The starting design is a nanobody modelled against the strands of a DUF3592 domain-containing protein from Thermomonas.

Target sequence: MLSWIRKWLYALAMLGGLIIAAWWAMQQTSSYTRLEALIQRHPVVADEVGQVSSIRLPFFGYGVDVTDGRMDPNFRVRVVGSKGEGVVRADFVDGAIADAILITPGGHAIPLVIPR

Starting nanobody: DVQLVESGGGLVQPGGSLRLSCAASGRTFSNDPVGWFRQAPGKAREFVVAIIGGFPIKDAVSLEGRFTISRDNAKNTVYLQINSLRPEDTAVYYCASSDNVEYFPYGDPGEYDYWGQGTLVTVSS

A model of the two together, with the target as the first chain:
Amino acid sequence: MLSWIRKWLYALAMLGGLIIAAWWAMQQTSSYTRLEALIQRHPVVADEVGQVSSIRLPFFGYGVDVTDGRMDPNFRVRVVGSKGEGVVRADFVDGAIADAILITPGGHAIPLVIPR
Amino acid sequence: DVQLVESGGGLVQPGGSLRLSCAASGRTFSNDPVGWFRQAPGKAREFVVAIIGGFPIKDAVSLEGRFTISRDNAKNTVYLQINSLRPEDTAVYYCASSDNVEYFPYGDPGEYDYWGQGTLVTVSS
């Protein structure tokens, strides 16, 4: 139970804390908030999963694409509704949803039309 | 019409890795659904993984994250990376695509319009 074991435990705890902080911070972004709004109001989502009761971002359900100094987030969120659970994946370009897809509980993939 | 050609199959040791390629010709399939299926001798064809547009979709329950699909639109090619190969992965692997980009049942082989010839993957036991 020496000091280097304690250092490894501190390193693991710091890594875990950074993961949780990043996951929480991504949910505070305007991009994530816009995605939630789309999911809540999109008629295809309502048709396939029913009345949405929760939208959950998995700990590693996001990423960031870097192009010429621009950071474009992407998300994979779980959407729970009255008819079942689906997954919405979305890519952002320059602050706007560029592309999105719904994976239905029944195993179908449906592109989501994005309002301008 | 699109023509699909798989490549990259071969004999590997358990625990090894392979990357399969599905090259398309005749037209681009950059937004088309593309799926990988496999068929072991004497068994039914099995869904492995798909990519819809730029979004990978996989059978998370049966494959334990060992199968990763990617797409390179510049080369009009879809890749299947297989890691931690096991003897039960021995099969002919097929690439398939569809013209239907809406409400697509990606796990149903009957819904895919175009098929490659298959490439054999053998994992020694």

Numbering is sequential along each chain, with no antibody scheme. In the binder's CDR2 loop, Phe55 lies across target Arg89, Ala90, Asp91, Asp99, Ala100 and Ile101, while Ile52 and Ile57 meet nearby nonpolar residues. In CDR3, Tyr103 and Phe104 form backbone hydrogen bonds with target Ala109, and Tyr103, Pro105 and Tyr106 gather around target His108. All structures and binding effects here are computed, not measured. Each mutant is made from the running best, initially this design, and compared with it.

What does E102V + F104Y do in CDR3?

Prediction: The pair is predicted to diminish binding greatly. Glu102 only grazes target Ala109 and Pro111, and Phe104 bonds through its backbone. The mutant has no reliable placement, and the effects of its two replacements cannot be separated here.

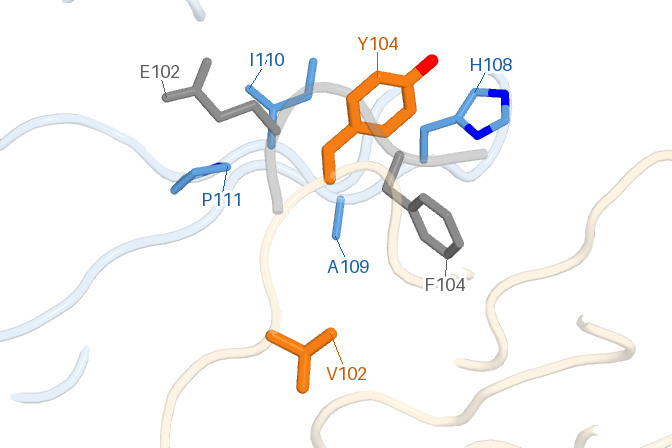
E102V + F104Y near target His108, Ala109, Ile110 and Pro111, with old side chains gray, new ones orange and target residues blue. Each close-up shows one of several predicted models, with close polar atoms joined by dashes; the description keeps to bonds found in a majority of the models.

How does P105K, in the same loop, fare?

Prediction: It comes out far behind. Pro105 rests against target His108, but with lysine no convincing complex emerges. Proline restricts the backbone, and the starting design may depend on that stiffness.

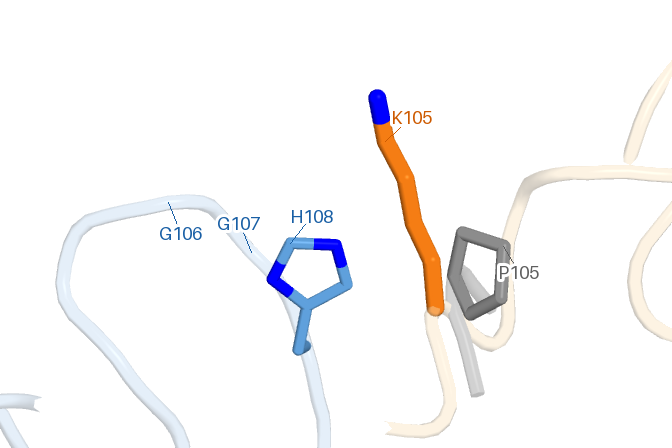
P105K beside target Gly106, Gly107 and His108.

What about P56D in CDR2?

Prediction: The modelled interface improves, and this becomes the running best. Asp56 keeps the backbone hydrogen bond that proline makes to target Arg89 and adds a salt bridge to the same residue. Pairing opposite charges is the likely source of the gain.

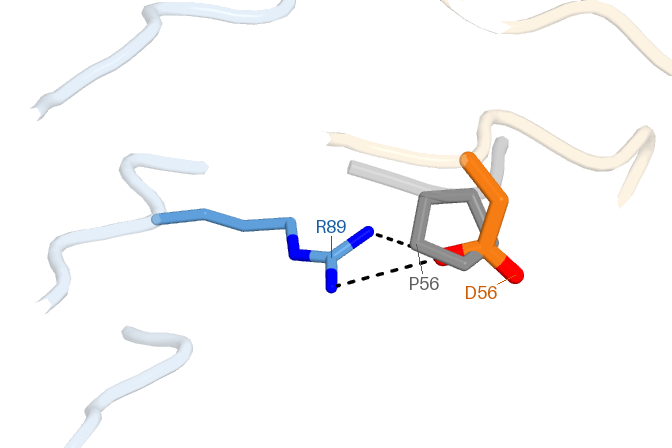
P56D with target Arg89.

With Asp56 in place, what follows from F104S?

Prediction: Predicted binding is weaker. Serine preserves the backbone bond to target Ala109, and binder Glu111 gains a hydrogen bond to target His108. However, binder Tyr103, Pro105 and Tyr106 lose their packing against target Glu48, His108 and Ala109, respectively. The phenyl ring may help hold its neighbours in position.

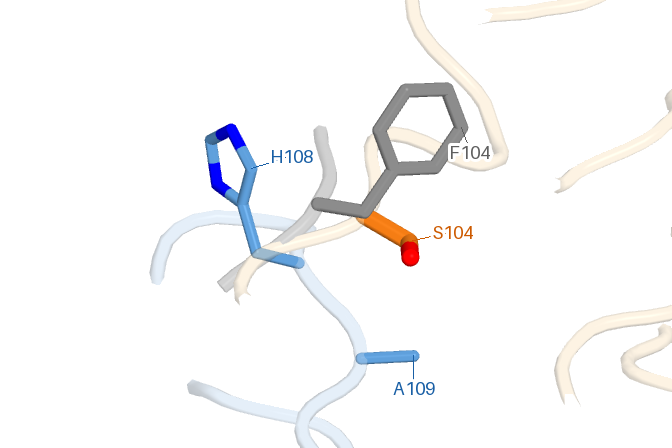
F104S beside target His108 and Ala109.

How does the larger ring of F55W affect CDR2?

Prediction: The modelled interface deteriorates sharply. Phenylalanine covers the target patch around Ala90 and Ala100, whereas the tryptophan mutant cannot be placed with confidence. The double ring may be too bulky there.

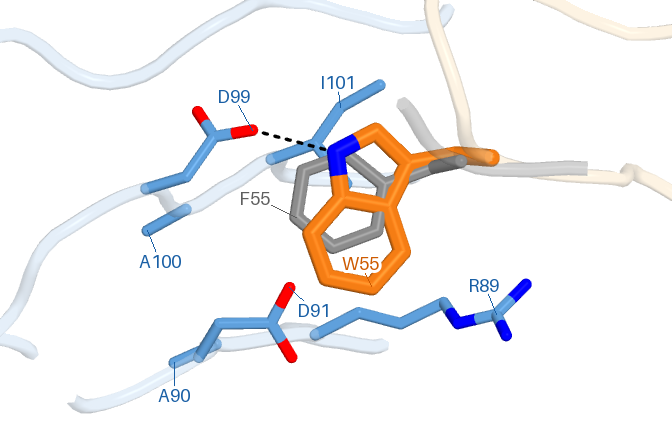
F55W among target Arg89, Ala90, Asp91, Asp99, Ala100 and Ile101.

What happens when G53R adds a side chain to CDR2?

Prediction: It is predicted to boost binding and is carried forward. Glycine has no lasting target contact, while arginine forms a salt bridge with target Asp99 and lies against both it and Pro111. This apparently outweighs the loss of packing between binder Ile52 and target Ile101.

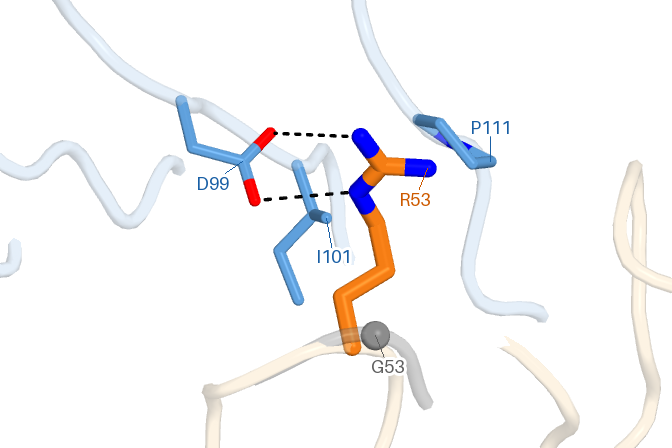
G53R with target Asp99, Ile101 and Pro111.

What is the effect of D99R + Y103R in the binder's CDR3?

Prediction: The pair comes out ahead, and both replacements join the running best. Like tyrosine, Arg103 lies against target His108 and Ile110, but it adds a salt bridge to Glu48 and a hydrogen bond to His108. The position's backbone bond to target Ala109 disappears, as does binder Ile52's contact with that alanine. Binder residue 99 makes no consistent contact before or after, so Arg103 is the more visible change, though this mutant cannot divide the credit.

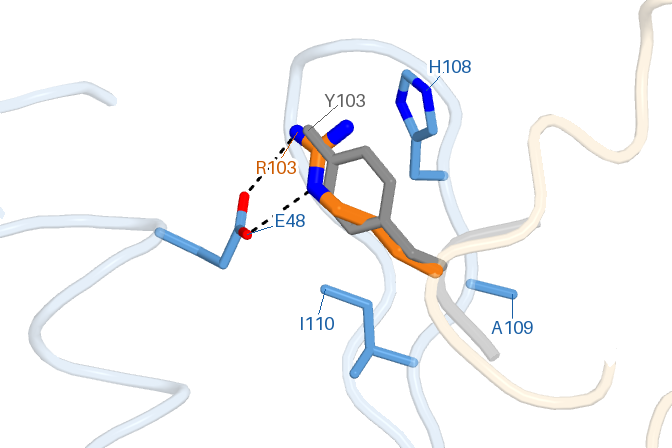
Y103R with target Glu48, His108, Ala109 and Ile110.

At the edge of the interface, how does E102W fare?

Prediction: Predicted binding is much weaker. Glu102 only brushes target Ala109, Ile110 and Pro111, yet tryptophan leaves no dependable bound arrangement. Those light contacts do not explain so large a loss.

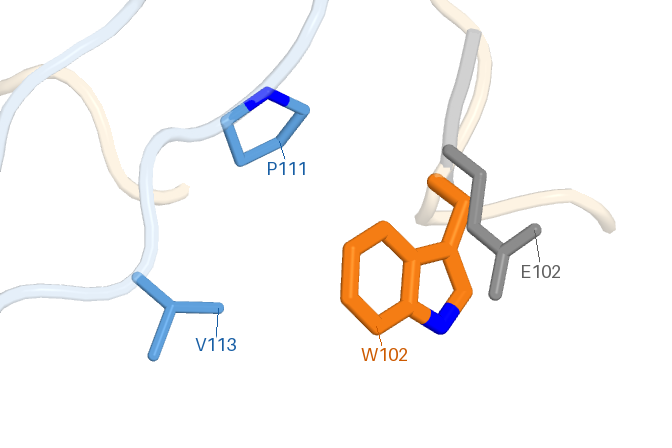
E102W overlaid on the earlier design's pose, near target Pro111 and Val113.

What if two phenylalanines become leucines, in F55L + F104L?

Prediction: This mutant falls far behind, with no trustworthy placement. It removes both the ring covering the target's Ala90 and Ala100 patch and the ring of the residue bonded to target Ala109. Either loss, or both, could be responsible.

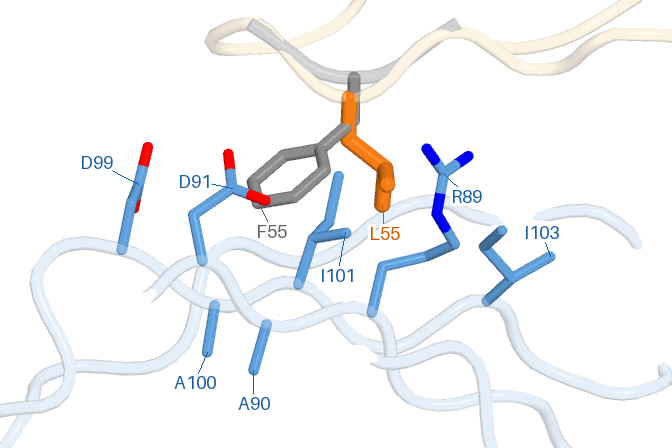
F55L overlaid on the earlier design's pose, with target Arg89, Ala90, Asp91, Asp99, Ala100, Ile101 and Ile103.

What does P105K do in the present running best?

Prediction: Modelled binding is essentially unchanged, and proline stays. Lysine leans on target His108 just as proline does. The same replacement is very costly in the starting design, so the salt bridges acquired since may make the interface more forgiving.

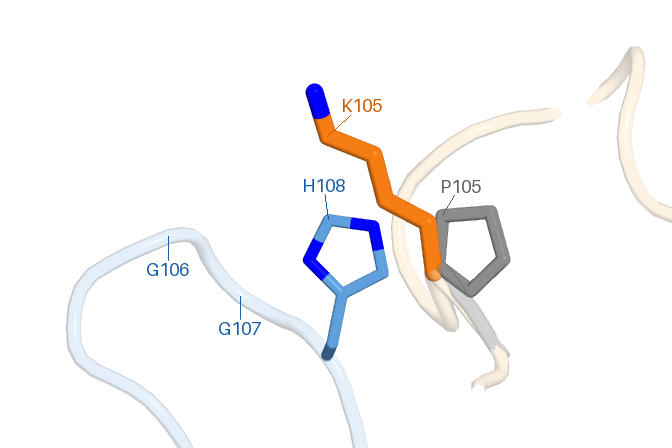
P105K near target Gly106, Gly107 and His108.

Further along CDR3, what comes of P109S?

Prediction: It comes out about level and is not kept. Neither proline nor serine steadily touches the target. Binder Ile52 regains its contact with target Ala109, without evident benefit.

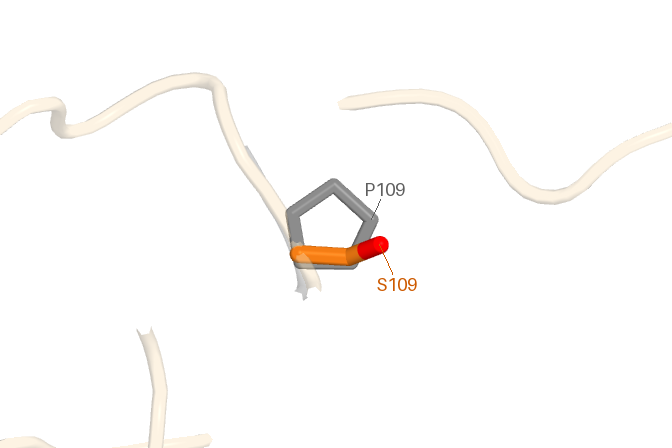
P109S, with no target residue close enough to draw.

How does the CDR3 replacement Y106T compare?

Prediction: The modelled interface deteriorates greatly. Tyrosine spans target Ile103, Gly107, His108 and Ala109. Threonine hydrogen-bonds to the Gly107 backbone but reaches only Gly107 and His108, and binder Arg103 loses its hydrogen bond to His108. The new polar contact seems a poor trade for the ring's coverage.

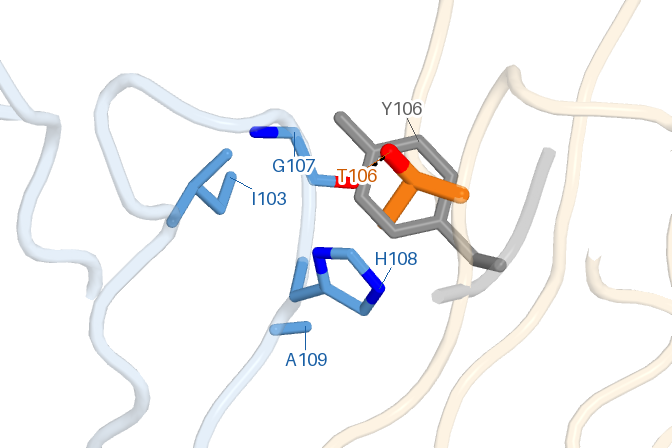
Y106T with target Ile103, Gly107, His108 and Ala109.

What results from R103Y + P105K?

Prediction: Predicted binding is far weaker. Tyr103 still touches target His108 and Ile110, and Lys105 still touches His108, but arginine's salt bridge to Glu48 and hydrogen bond to His108 are gone. Binder Tyr106 also loses target Ala109. Since P105K alone is neutral in this background, losing Arg103 is the probable cause.

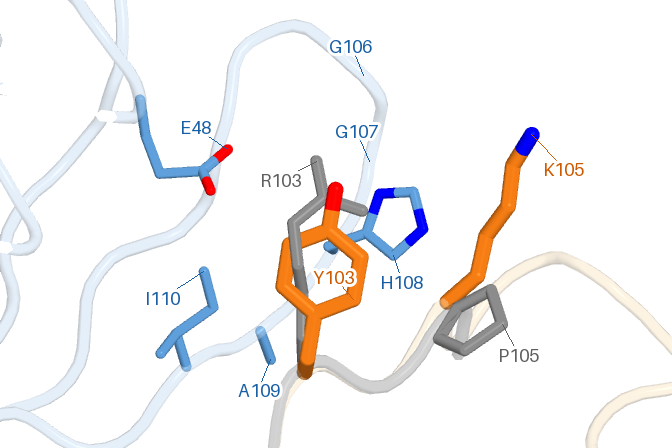
R103Y + P105K with target Glu48, Gly106, Gly107, His108, Ala109 and Ile110.

What does a change of branching, I57L, do in CDR2?

Prediction: It is predicted to diminish binding severely. Binder Ile57 sits against target Ile103, while the leucine mutant finds no well-defined position. The two side chains match in size, which suggests that shape matters here.

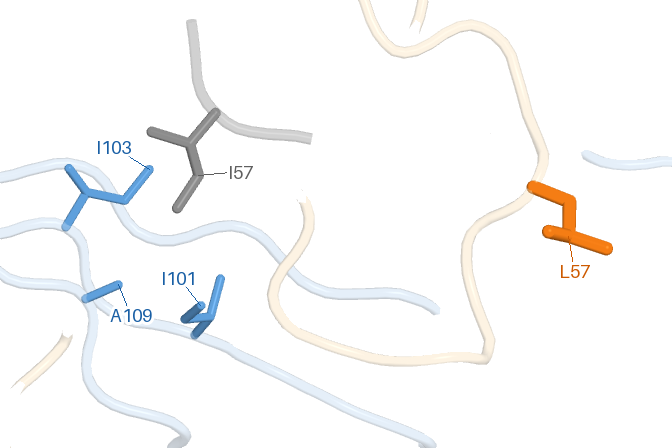
I57L overlaid on the earlier design's pose, near target Ile101, Ile103 and Ala109.

How does the interface respond to Y106R?

Prediction: The mutant comes out far behind and yields no credible complex. Arginine is long, but it is charged and lacks the ring that lies across target Ile103 and Gly107 to Ala109. Together with the threonine result, this points to a need for broad aromatic packing.

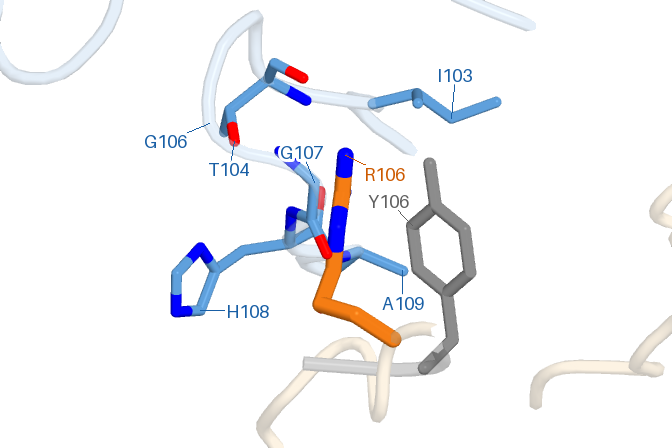
Y106R overlaid on the earlier design's pose, with target Ile103, Thr104, Gly106, Gly107, His108 and Ala109.

What does F104Y do on its own?

Prediction: Predicted binding is much weaker, and the binder's placement becomes uncertain. Tyrosine could equally make the backbone bond to target Ala109, so that contact offers no explanation. Perhaps the ring's surroundings cannot accommodate a hydroxyl.

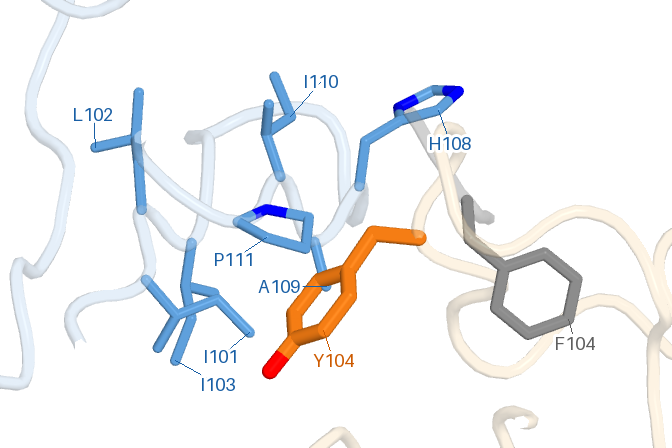
F104Y overlaid on the earlier design's pose, near target Ile101 to Ile103 and His108 to Pro111.

What happens when R103K exchanges one positive side chain for another?

Prediction: The modelled interface deteriorates drastically, leaving no reliable arrangement. Arginine engages target Glu48, His108 and Ile110 together. Lysine keeps the charge but probably lacks the reach and the flat, multiply hydrogen-bonding tip to do the same.

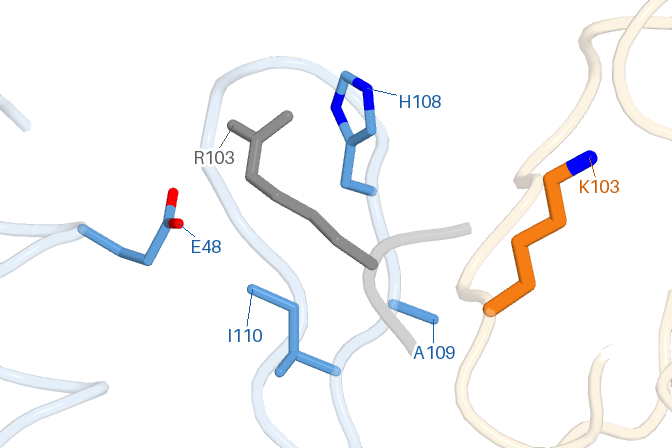
R103K overlaid on the earlier design's pose, with target Glu48, His108, Ala109 and Ile110.

The overall best design carries G53R + P56D + D99R + Y103R. It comes out far ahead of the start in the prediction, with moderate confidence in its modelled interface.

Final sequence: DVQLVESGGGLVQPGGSLRLSCAASGRTFSNDPVGWFRQAPGKAREFVVAIIRGFDIKDAVSLEGRFTISRDNAKNTVYLQINSLRPEDTAVYYCASSRNVERFPYGDPGEYDYWGQGTLVTVSS

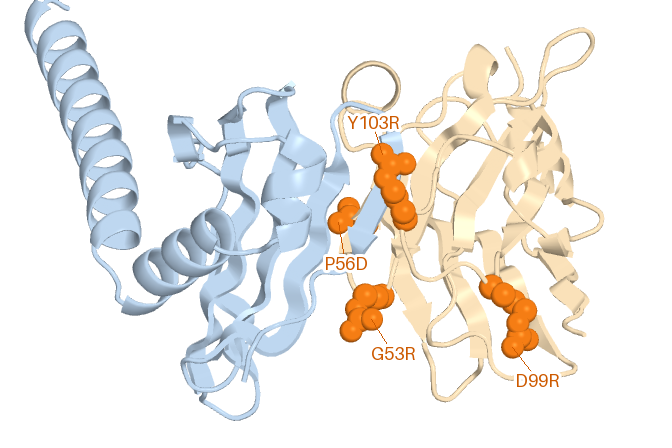
The whole final complex, with the target pale blue, the binder pale orange and the side chains that differ from the start as orange spheres.

Against this target, the predictions favor closely fitted packing supported by complementary charges. The packing comes from binder Phe55 on the target patch around Ala90 and Ala100, Ile52 and Ile57 on target Ile101 and Ile103, and Tyr106 across target Ile103 and Gly107 to Ala109. Binder Phe104 supplies a backbone bond to target Ala109, and its ring may support the loop. The favored charges are arginine at binder position 53 for target Asp99, aspartate at 56 for target Arg89, and arginine at 103 for target Glu48. Binder Arg99 has no separately established role.

The predictions argue against enlarging binder Phe55, removing the ring at 104 or 106, or putting tryptophan at 102. Even the conservative I57L, F104Y and R103K carry large predicted costs. Serine at 109 is tolerated, as is lysine at 105 once the added charges are present, but neither brings a predicted gain.